The target was a bacterial winged helix-turn-helix transcriptional regulator.

Target sequence: MDVVRVYKCLCDVQRLRILNLLREGPLCVCHLMEILEADQVKMSKQLQYMKKLGMLEVERVAQWRIYRIATPTNPLVEENLRCLQDCGPEDLRFAEDLRKRKEVLARSDEGVVSACCASCSE

Starting nanobody, numbered sequentially along the chain: QVQLVESGGGLVQPGGSLRLSCAASGFTFSLYPMTWVRQAPGKGPEWIATIYYNGSAYYADSTKGRFTISRDNAKNTLYLQMTSLKPEDTALYYCARNDGVYYKDTDFDYRGPGTQVTVSS

Predicted starting complex, target first:
Amino acid sequence: MDVVRVYKCLCDVQRLRILNLLREGPLCVCHLMEILEADQVKMSKQLQYMKKLGMLEVERVAQWRIYRIATPTNPLVEENLRCLQDCGPEDLRFAEDLRKRKEVLARSDEGVVSACCASCSE
Amino acid sequence: QVQLVESGGGLVQPGGSLRLSCAASGFTFSLYPMTWVRQAPGKGPEWIATIYYNGSAYYADSTKGRFTISRDNAKNTLYLQMTSLKPEDTALYYCARNDGVYYKDTDFDYRGPGTQVTVSS
Repeated sequence: MDVVRVYKCLCDVQRLRILNLLREGPLCVCHLMEILEADQVKMSKQLQYMKKLGMLEVERVAQWRIYRIATPTNPLVEENLRCLQDCGPEDLRFAEDLRKRKEVLARSDEGVVSACCASCSE
Repeated sequence: QVQLVESGGGLVQPGGSLRLSCAASGFTFSLYPMTWVRQAPGKGPEWIATIYYNGSAYYADSTKGRFTISRDNAKNTLYLQMTSLKPEDTALYYCARNDGVYYKDTDFDYRGPGTQVTVSS
């Protein structure tokens, strides 16, 4: 992975918010849209861009696409995620995103797929 | 229902080793970050280590290099391998499931009752 392309990807507040959320666990697109208050077209473009760079992976479960941090994680990405988590708790945007993530997932006890189905089945 | 049950604590001499286990049930274990916290009598809780679903692990400075966090997703079990134990490591050790809180936090909604580790000659 090209080092400059990684840092270009990381120099965007929405992509940092996506990484912060996905570090805590996988999420479907509709959860990401809800937490980040983003439309589907923008969210899909961001996720595809990050996936193409090898930062994210996607798994299809029924009709839902579940995104996660790629495994194995590129060492450069991993160190920046650690820095974000250590430096980010004082940033209200990231703290609020994690609070919303907890709230969204609490709609189901059975994991991210069940929570996604409960949120997006309409 | 989420359940976390720790085991493997006990009395050990300084310099000794212990391996703690945390059996998890009632949720998809592999999808959540997991944390070890300890609390000595009369003291506040202390974050020890966190492991994320992608295998990344982070450690408190006080135990860095001596403790290793790991997980076995097939057995729904979290581990803490402790070596070079010191009397100041004496505490109740418990595991917790991270639900989108800061990983160095110690106040989790879902935690086990803990297992006692006592390091004494």

All structures and binding effects below were computed, and none was measured experimentally.

## Mutant 1: Ser56 to Asn

Ser56, in the nanobody's CDR2 loop, formed a hydrogen bond with target Glu78. Mutating it to Asn moved predicted binding downward, so the starting sequence remained the working design. The mutant could not be placed reliably on the target, leaving the cause uncertain, although the longer amide may have fitted poorly where a small hydroxyl sufficed.

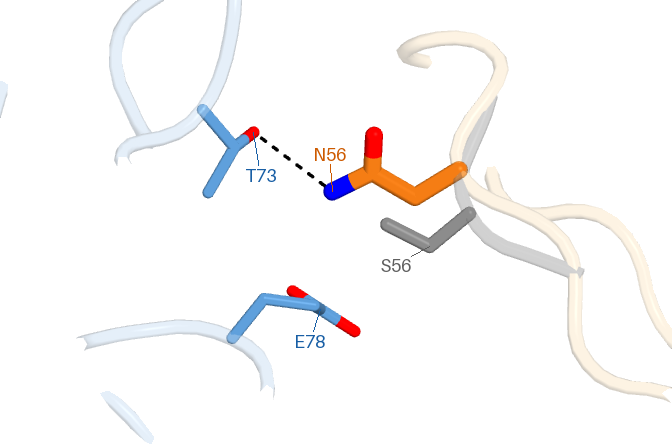
Ser56 to Asn, with the old side chain in gray, the new one in orange, and target Thr73 and Glu78 in blue. In every panel, a dashed line is a polar contact in that particular model; the description keeps to bonds found in a majority of the models.

## Mutant 2: Asp99 to Trp

Asp99, in CDR3, lay against target Lys102. The Trp variant was expected to bind more weakly than the working design and was set aside. No dependable complex emerged, but a bulky neutral ring was plausibly a poorer neighbor for lysine than a small, oppositely charged carboxylate.

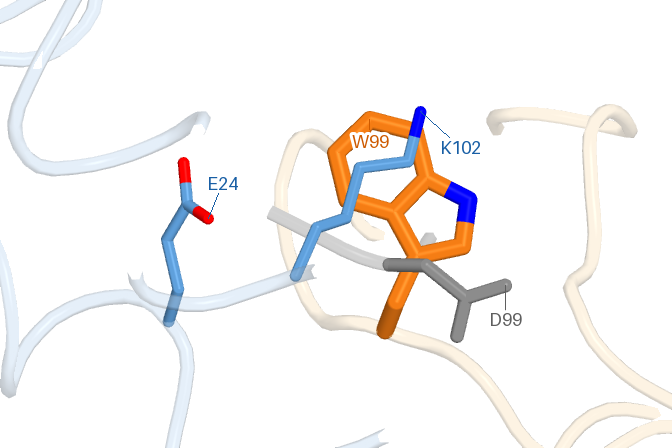
Asp99 to Trp, with target Glu24 and Lys102.

## Mutant 3: Val101 to Thr

Val101, in CDR3, only grazed target Glu24 and Gln85. With Thr in its place, the nanobody was predicted to grip the target about as well as before, and Val was retained. Thr still brushed Glu24, while binder Tyr53 lost its packing against target Ile69. Exchanging similarly shaped residues at such a loose contact probably mattered little.

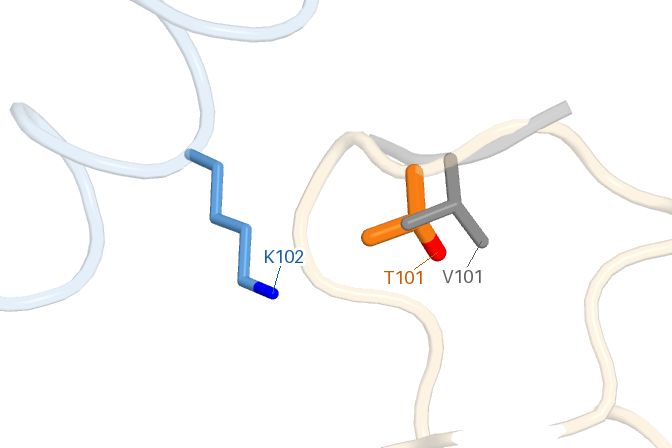
Val101 to Thr, with target Lys102.

## Mutant 4: Tyr103 to Glu

Tyr103, in CDR3, rested on target Gln85 and hydrogen-bonded to Asp86. The computed verdict on Glu was reduced binding, and the mutation was dropped. Its binding geometry was unresolved, but it may have suffered from placing a negative charge beside Asp86 while removing the ring.

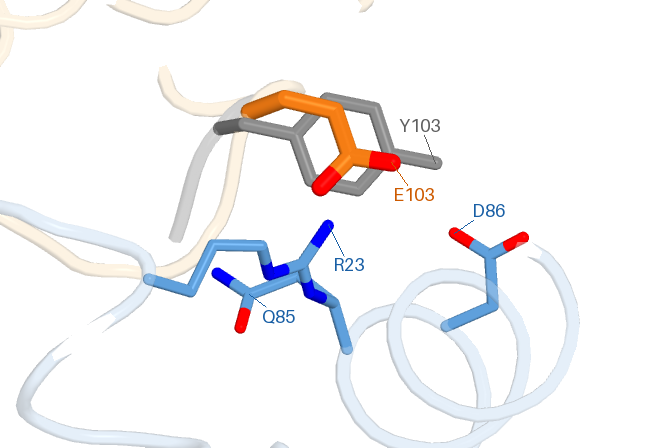
Tyr103 to Glu, overlaid on the earlier pose, with target Arg23, Gln85 and Asp86.

## Mutant 5: Pro33 to Asn

Pro33, in CDR1, sat against target Glu24. Mutation to Asn sent predicted binding sharply upward, and this mutant became the working design.

Asn33 hydrogen-bonded to target Glu24 and to the backbone of Arg23, and binder Asn54 gained a hydrogen bond to target Glu78. Proline cannot donate hydrogen bonds, whereas the asparagine amide can. The gain probably came from supplying partners to polar groups that Pro33 had been unable to satisfy.

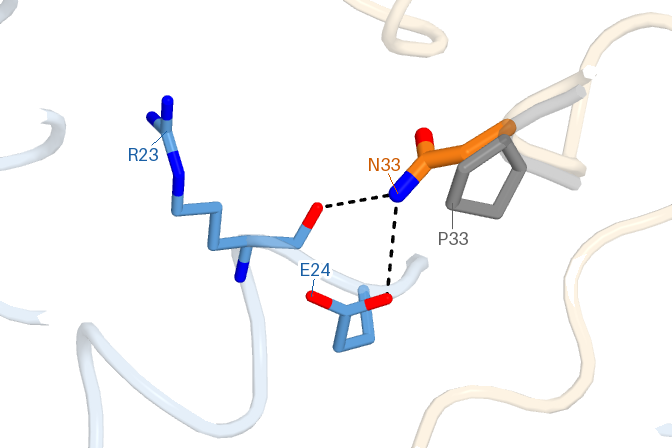
Pro33 to Asn, with target Arg23 and Glu24.

## Mutant 6: Tyr52 to Glu and Tyr103 to His

In the working design, Tyr52 of CDR2 leaned on target Arg23 and hydrogen-bonded to Gln85, which binder Tyr103 also touched. The variant carrying Glu52 and His103 was expected to bind far more weakly, and neither mutation was kept. It gave no trustworthy bound structure. Loss of aromatic packing against Arg23 was one possible cause, but the effects of the two mutations could not be separated.

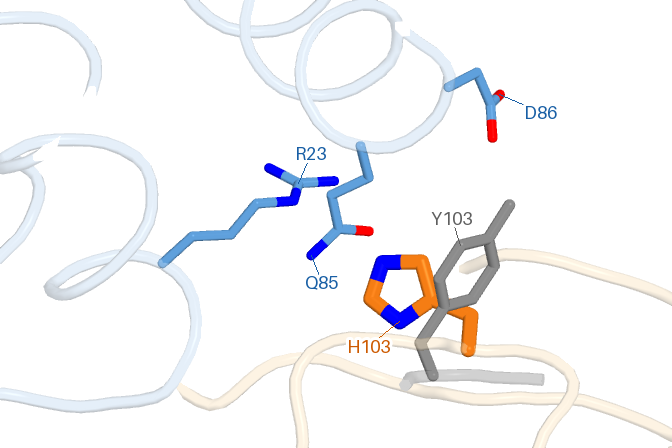
Tyr103 to His, overlaid on the earlier pose, with target Arg23, Gln85 and Asp86.

## Mutant 7: Asn54 to Phe

Asn54, in CDR2, hydrogen-bonded to target Thr73 and Glu78. With Phe there, the nanobody was predicted to grip the target far better, and the mutation joined Asn33 in the working design.

Phe54 nestled against target Arg23, Ile69 and Leu81. Binder Tyr102 also gained contact with target Gly88 and Leu98, although binder Tyr58 lost its contacts with Arg23 and a hydrogen bond to Glu78. Ile69, Leu81 and the aliphatic stem of Arg23 offered a nonpolar surface, and covering it with a ring was probably worth more than hydrogen bonds for which water could compete.

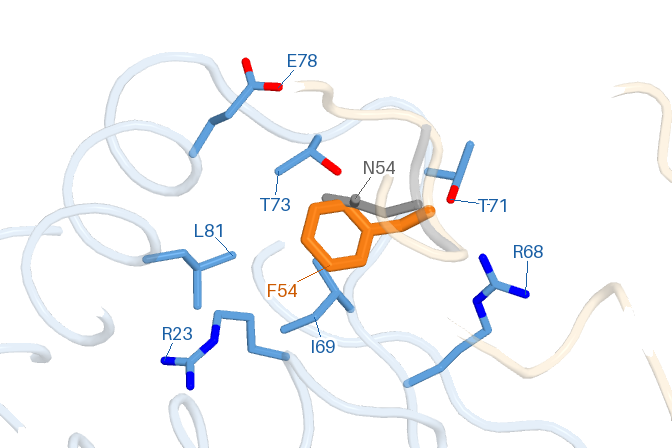
Asn54 to Phe, with target residues including Arg23, Ile69, Thr73, Glu78 and Leu81.

## Mutant 8: Tyr58 to Arg and Tyr103 to Gln

Tyr58, in CDR2, hydrogen-bonded to the backbone of target Glu78 and lay along Arg82, while binder Tyr103 rested on target Gln85. The modelled verdict on Arg58 with Gln103 was improved binding, and both were carried forward.

Arg58 stayed against Arg82 despite their like charges and formed a salt bridge with target Asp86, which binder Lys104 relinquished. Gln103 made no lasting contact. Elsewhere in CDR3, Val101 settled against target Leu98 and Lys102, and binder Tyr102 gained a hydrogen bond to target Asn20. Either the new salt bridge or the reseated loop could have helped, so neither mutation could be credited alone.

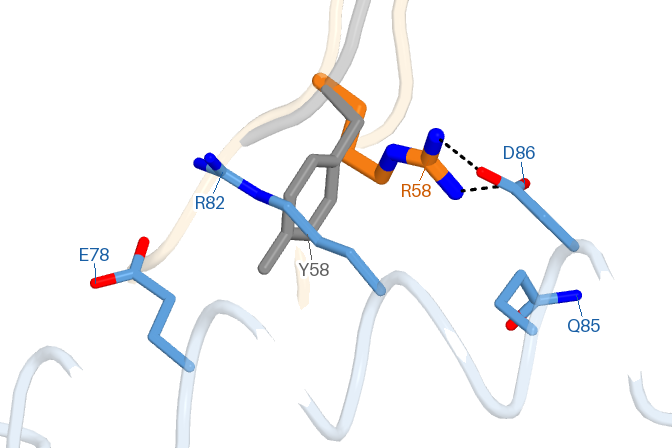
Tyr58 to Arg, with target Glu78, Arg82, Gln85 and Asp86.

## Mutant 9: Tyr53 to Gly

Tyr53, in CDR2, hydrogen-bonded to the backbones of target Leu22 and Ile69, and packed among those residues, Glu24, Gly25, Pro26 and Arg68. Mutation to Gly drove predicted binding steeply downward, so Tyr stayed. No convincing bound arrangement was found. Removing the side chain presumably emptied a well-filled niche, and glycine may also have loosened the loop.

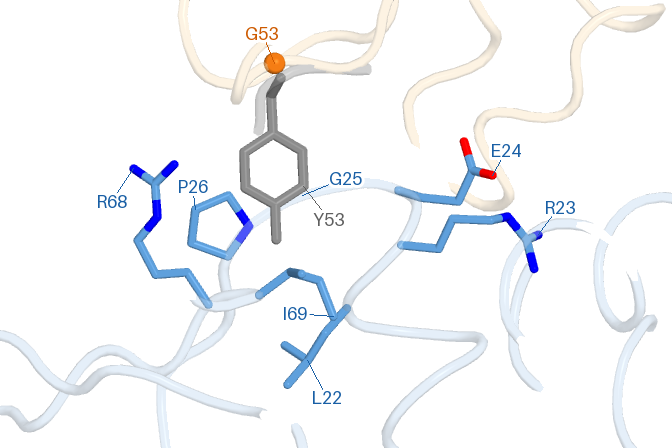
Tyr53 to Gly, overlaid on the earlier pose, with target Leu22 through Pro26, Arg68 and Ile69.

## Mutant 10: Gly100 to Trp

Gly100, in CDR3, made only glancing contact with target Glu24, Leu98 and Arg101. The Trp variant was expected to bind much more weakly than the working design and was discarded.

Trp100 pressed against target Gln85, to which binder Arg58 gained a hydrogen bond. However, binder Asn33 lost its hydrogen bond to Glu24, and binder Tyr102 lost those to target Asn20 and the Leu84 backbone. Accommodating the large ring apparently displaced neighbors that had made more valuable contacts.

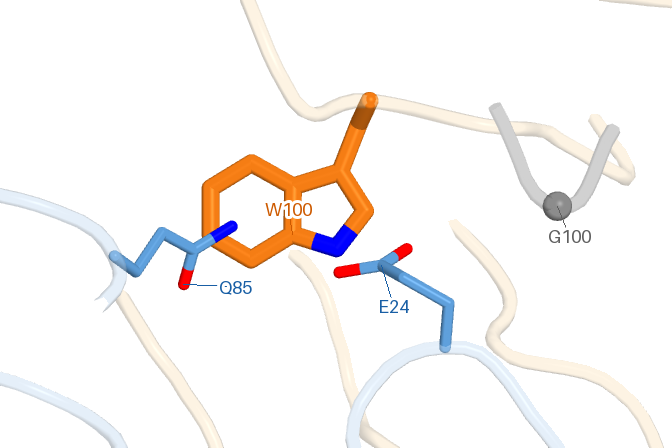
Gly100 to Trp, with the earlier binder overlaid on the new pose beside target Glu24 and Gln85.

## Mutant 11: Ser56 to Tyr and Tyr102 to His

Binder Ser56 touched and hydrogen-bonded to target Glu78. Binder Tyr102 lay among target Gln85, Gly88, Pro89, Phe94, Ala95 and Leu98, hydrogen-bonding to Asn20 and the Leu84 backbone. With Tyr56 and His102, the nanobody's predicted grip was far worse, and the working design stood.

Tyr56 touched Glu78 without the hydrogen bond, and His102 had no persistent contact. Binder Val101 left Leu98, and binder Asp109 lost its salt bridge to target Lys102. New contacts from binder Phe54 to target Thr73, and from binder Arg58 and Gln103 to Gln85, did not compensate. Vacating the Tyr102 pocket seemed a likely cause, although neither mutation was tested alone.

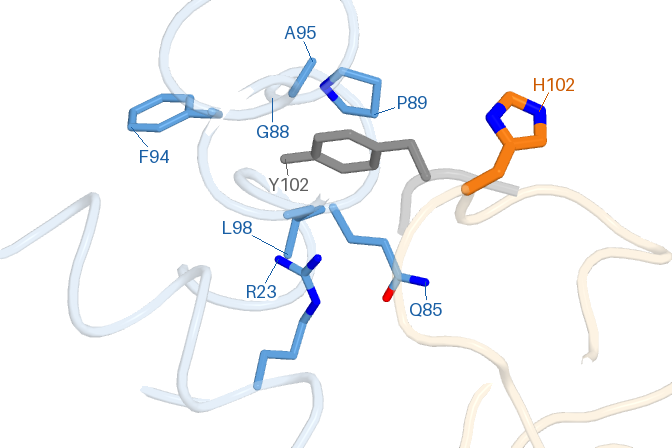
Tyr102 to His, with target residues including Gln85, Pro89, Phe94 and Leu98.

## Mutant 12: Gly100 to His

Binder Gly100, which skimmed target Glu24, Leu98 and Arg101, was next mutated to His. The computed verdict was reduced binding, and Gly was kept. His100 reached Arg101, but binder Tyr102 lost its contact with target Gly88 and its hydrogen bonds to Asn20 and Leu84. Trp had disrupted the same bonds, suggesting that glycine's small size or backbone freedom let Tyr102 seat fully.

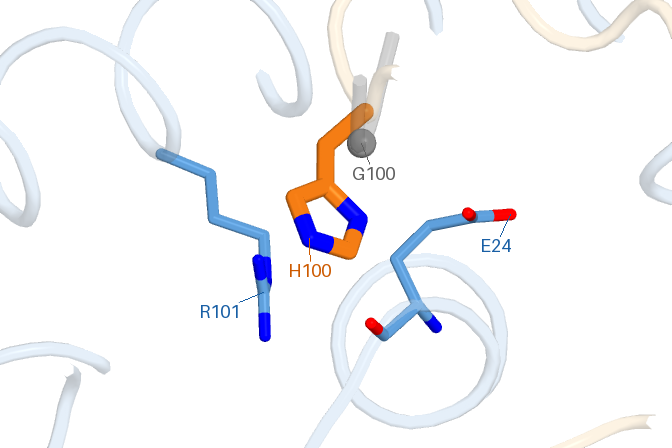
Gly100 to His, with target Glu24 and Arg101.

## Mutant 13: Tyr53 to Thr

Binder Tyr53 bridged the target segments around Leu22 and Ile69, hydrogen-bonding to both backbones. Mutation to Thr shifted predicted binding strongly downward and was rejected. As with Gly, the complex could not be modelled with confidence. Threonine retained a hydroxyl but probably lacked the reach and broad packing surface of the tyrosine ring.

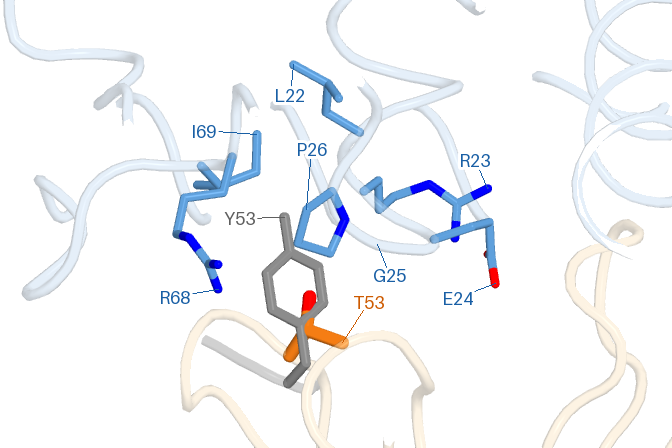
Tyr53 to Thr, overlaid on the earlier pose, with target Leu22 through Pro26, Arg68 and Ile69.

## Mutant 14: Val101 to Ile

Binder Val101 had rested against target Leu98 and Lys102 since mutant 8. The Ile variant was expected to bind less tightly and was not adopted. Ile101 kept those contacts and added target Arg99, but binder Tyr102 lost its hydrogen bond to target Asn20 and its packing against Phe94 and Ala95. The extra bulk may have nudged Tyr102 aside, consistent with the neutral result for valine-sized Thr in the starting design.

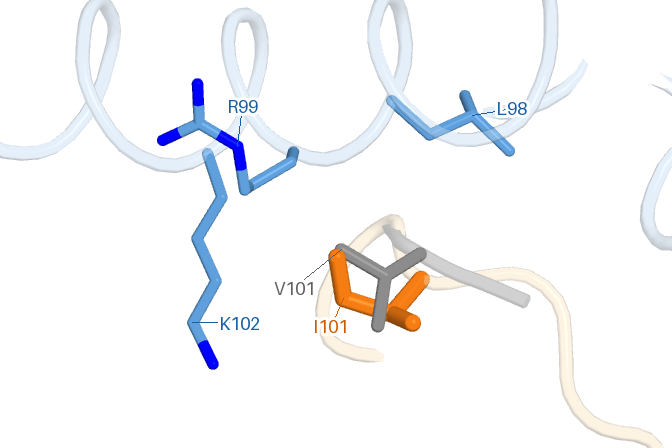
Val101 to Ile, with target Leu98, Arg99 and Lys102.

## Mutant 15: Arg58 to Gly

Binder Arg58 lay beside the like-charged target Arg82 and formed a salt bridge with Asp86. With Gly there, the nanobody was predicted to hold the target less well, so Arg remained.

Gly58 made no stable contact. Binder Lys104 recovered its salt bridge to Asp86, while binder Tyr102 lost its hydrogen bond to the backbone of target Leu84. The arginine's packing and charge pairing thus appeared to outweigh any repulsion from Arg82, although this comparison did not establish that Arg surpassed the original Tyr.

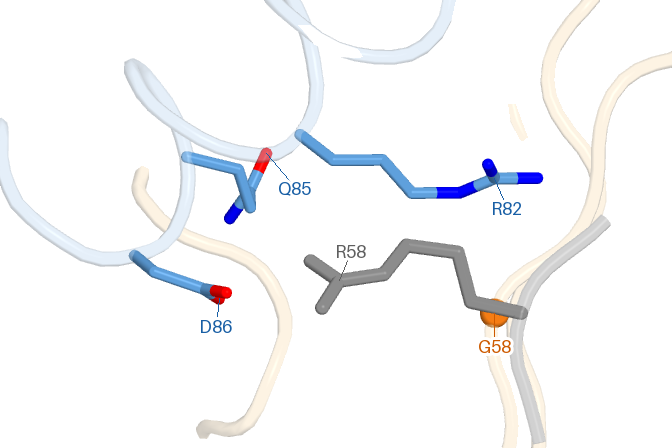
Arg58 to Gly, with target Arg82, Gln85 and Asp86.

The best design combined Pro33 to Asn, Asn54 to Phe, Tyr58 to Arg and Tyr103 to Gln. It was predicted to bind far better than the starting nanobody, with a confidently modelled interface.

Final sequence: QVQLVESGGGLVQPGGSLRLSCAASGFTFSLYNMTWVRQAPGKGPEWIATIYYFGSARYADSTKGRFTISRDNAKNTLYLQMTSLKPEDTALYYCARNDGVYQKDTDFDYRGPGTQVTVSS

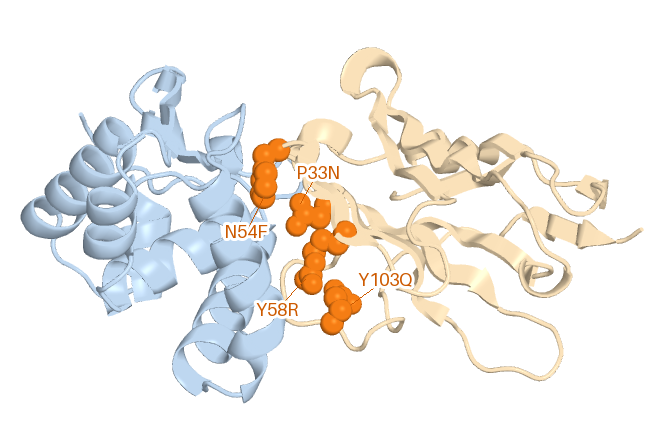
The final complex, with the target in pale blue, the nanobody in pale orange and the mutated side chains as orange spheres.

The predictions favored a binder anchored by aromatic side chains: Tyr53 against the target backbone at Leu22 and Ile69, Phe54 on the nonpolar patch at target Ile69 and Leu81, and probably Tyr102 in the pocket lined by target Pro89, Phe94 and Leu98. Around these anchors they favored a hydrogen-bonding amide at binder position 33, a small hydroxyl at 56, a long basic side chain at 58 facing target Asp86, and acidic residues near target Lys102, at 99 and perhaps the untested 109. They argued against shrinking the anchoring tyrosines, placing an acid at 103 beside Asp86, or enlarging Gly100 or Val101, where added contacts came at the expense of those made by Tyr102.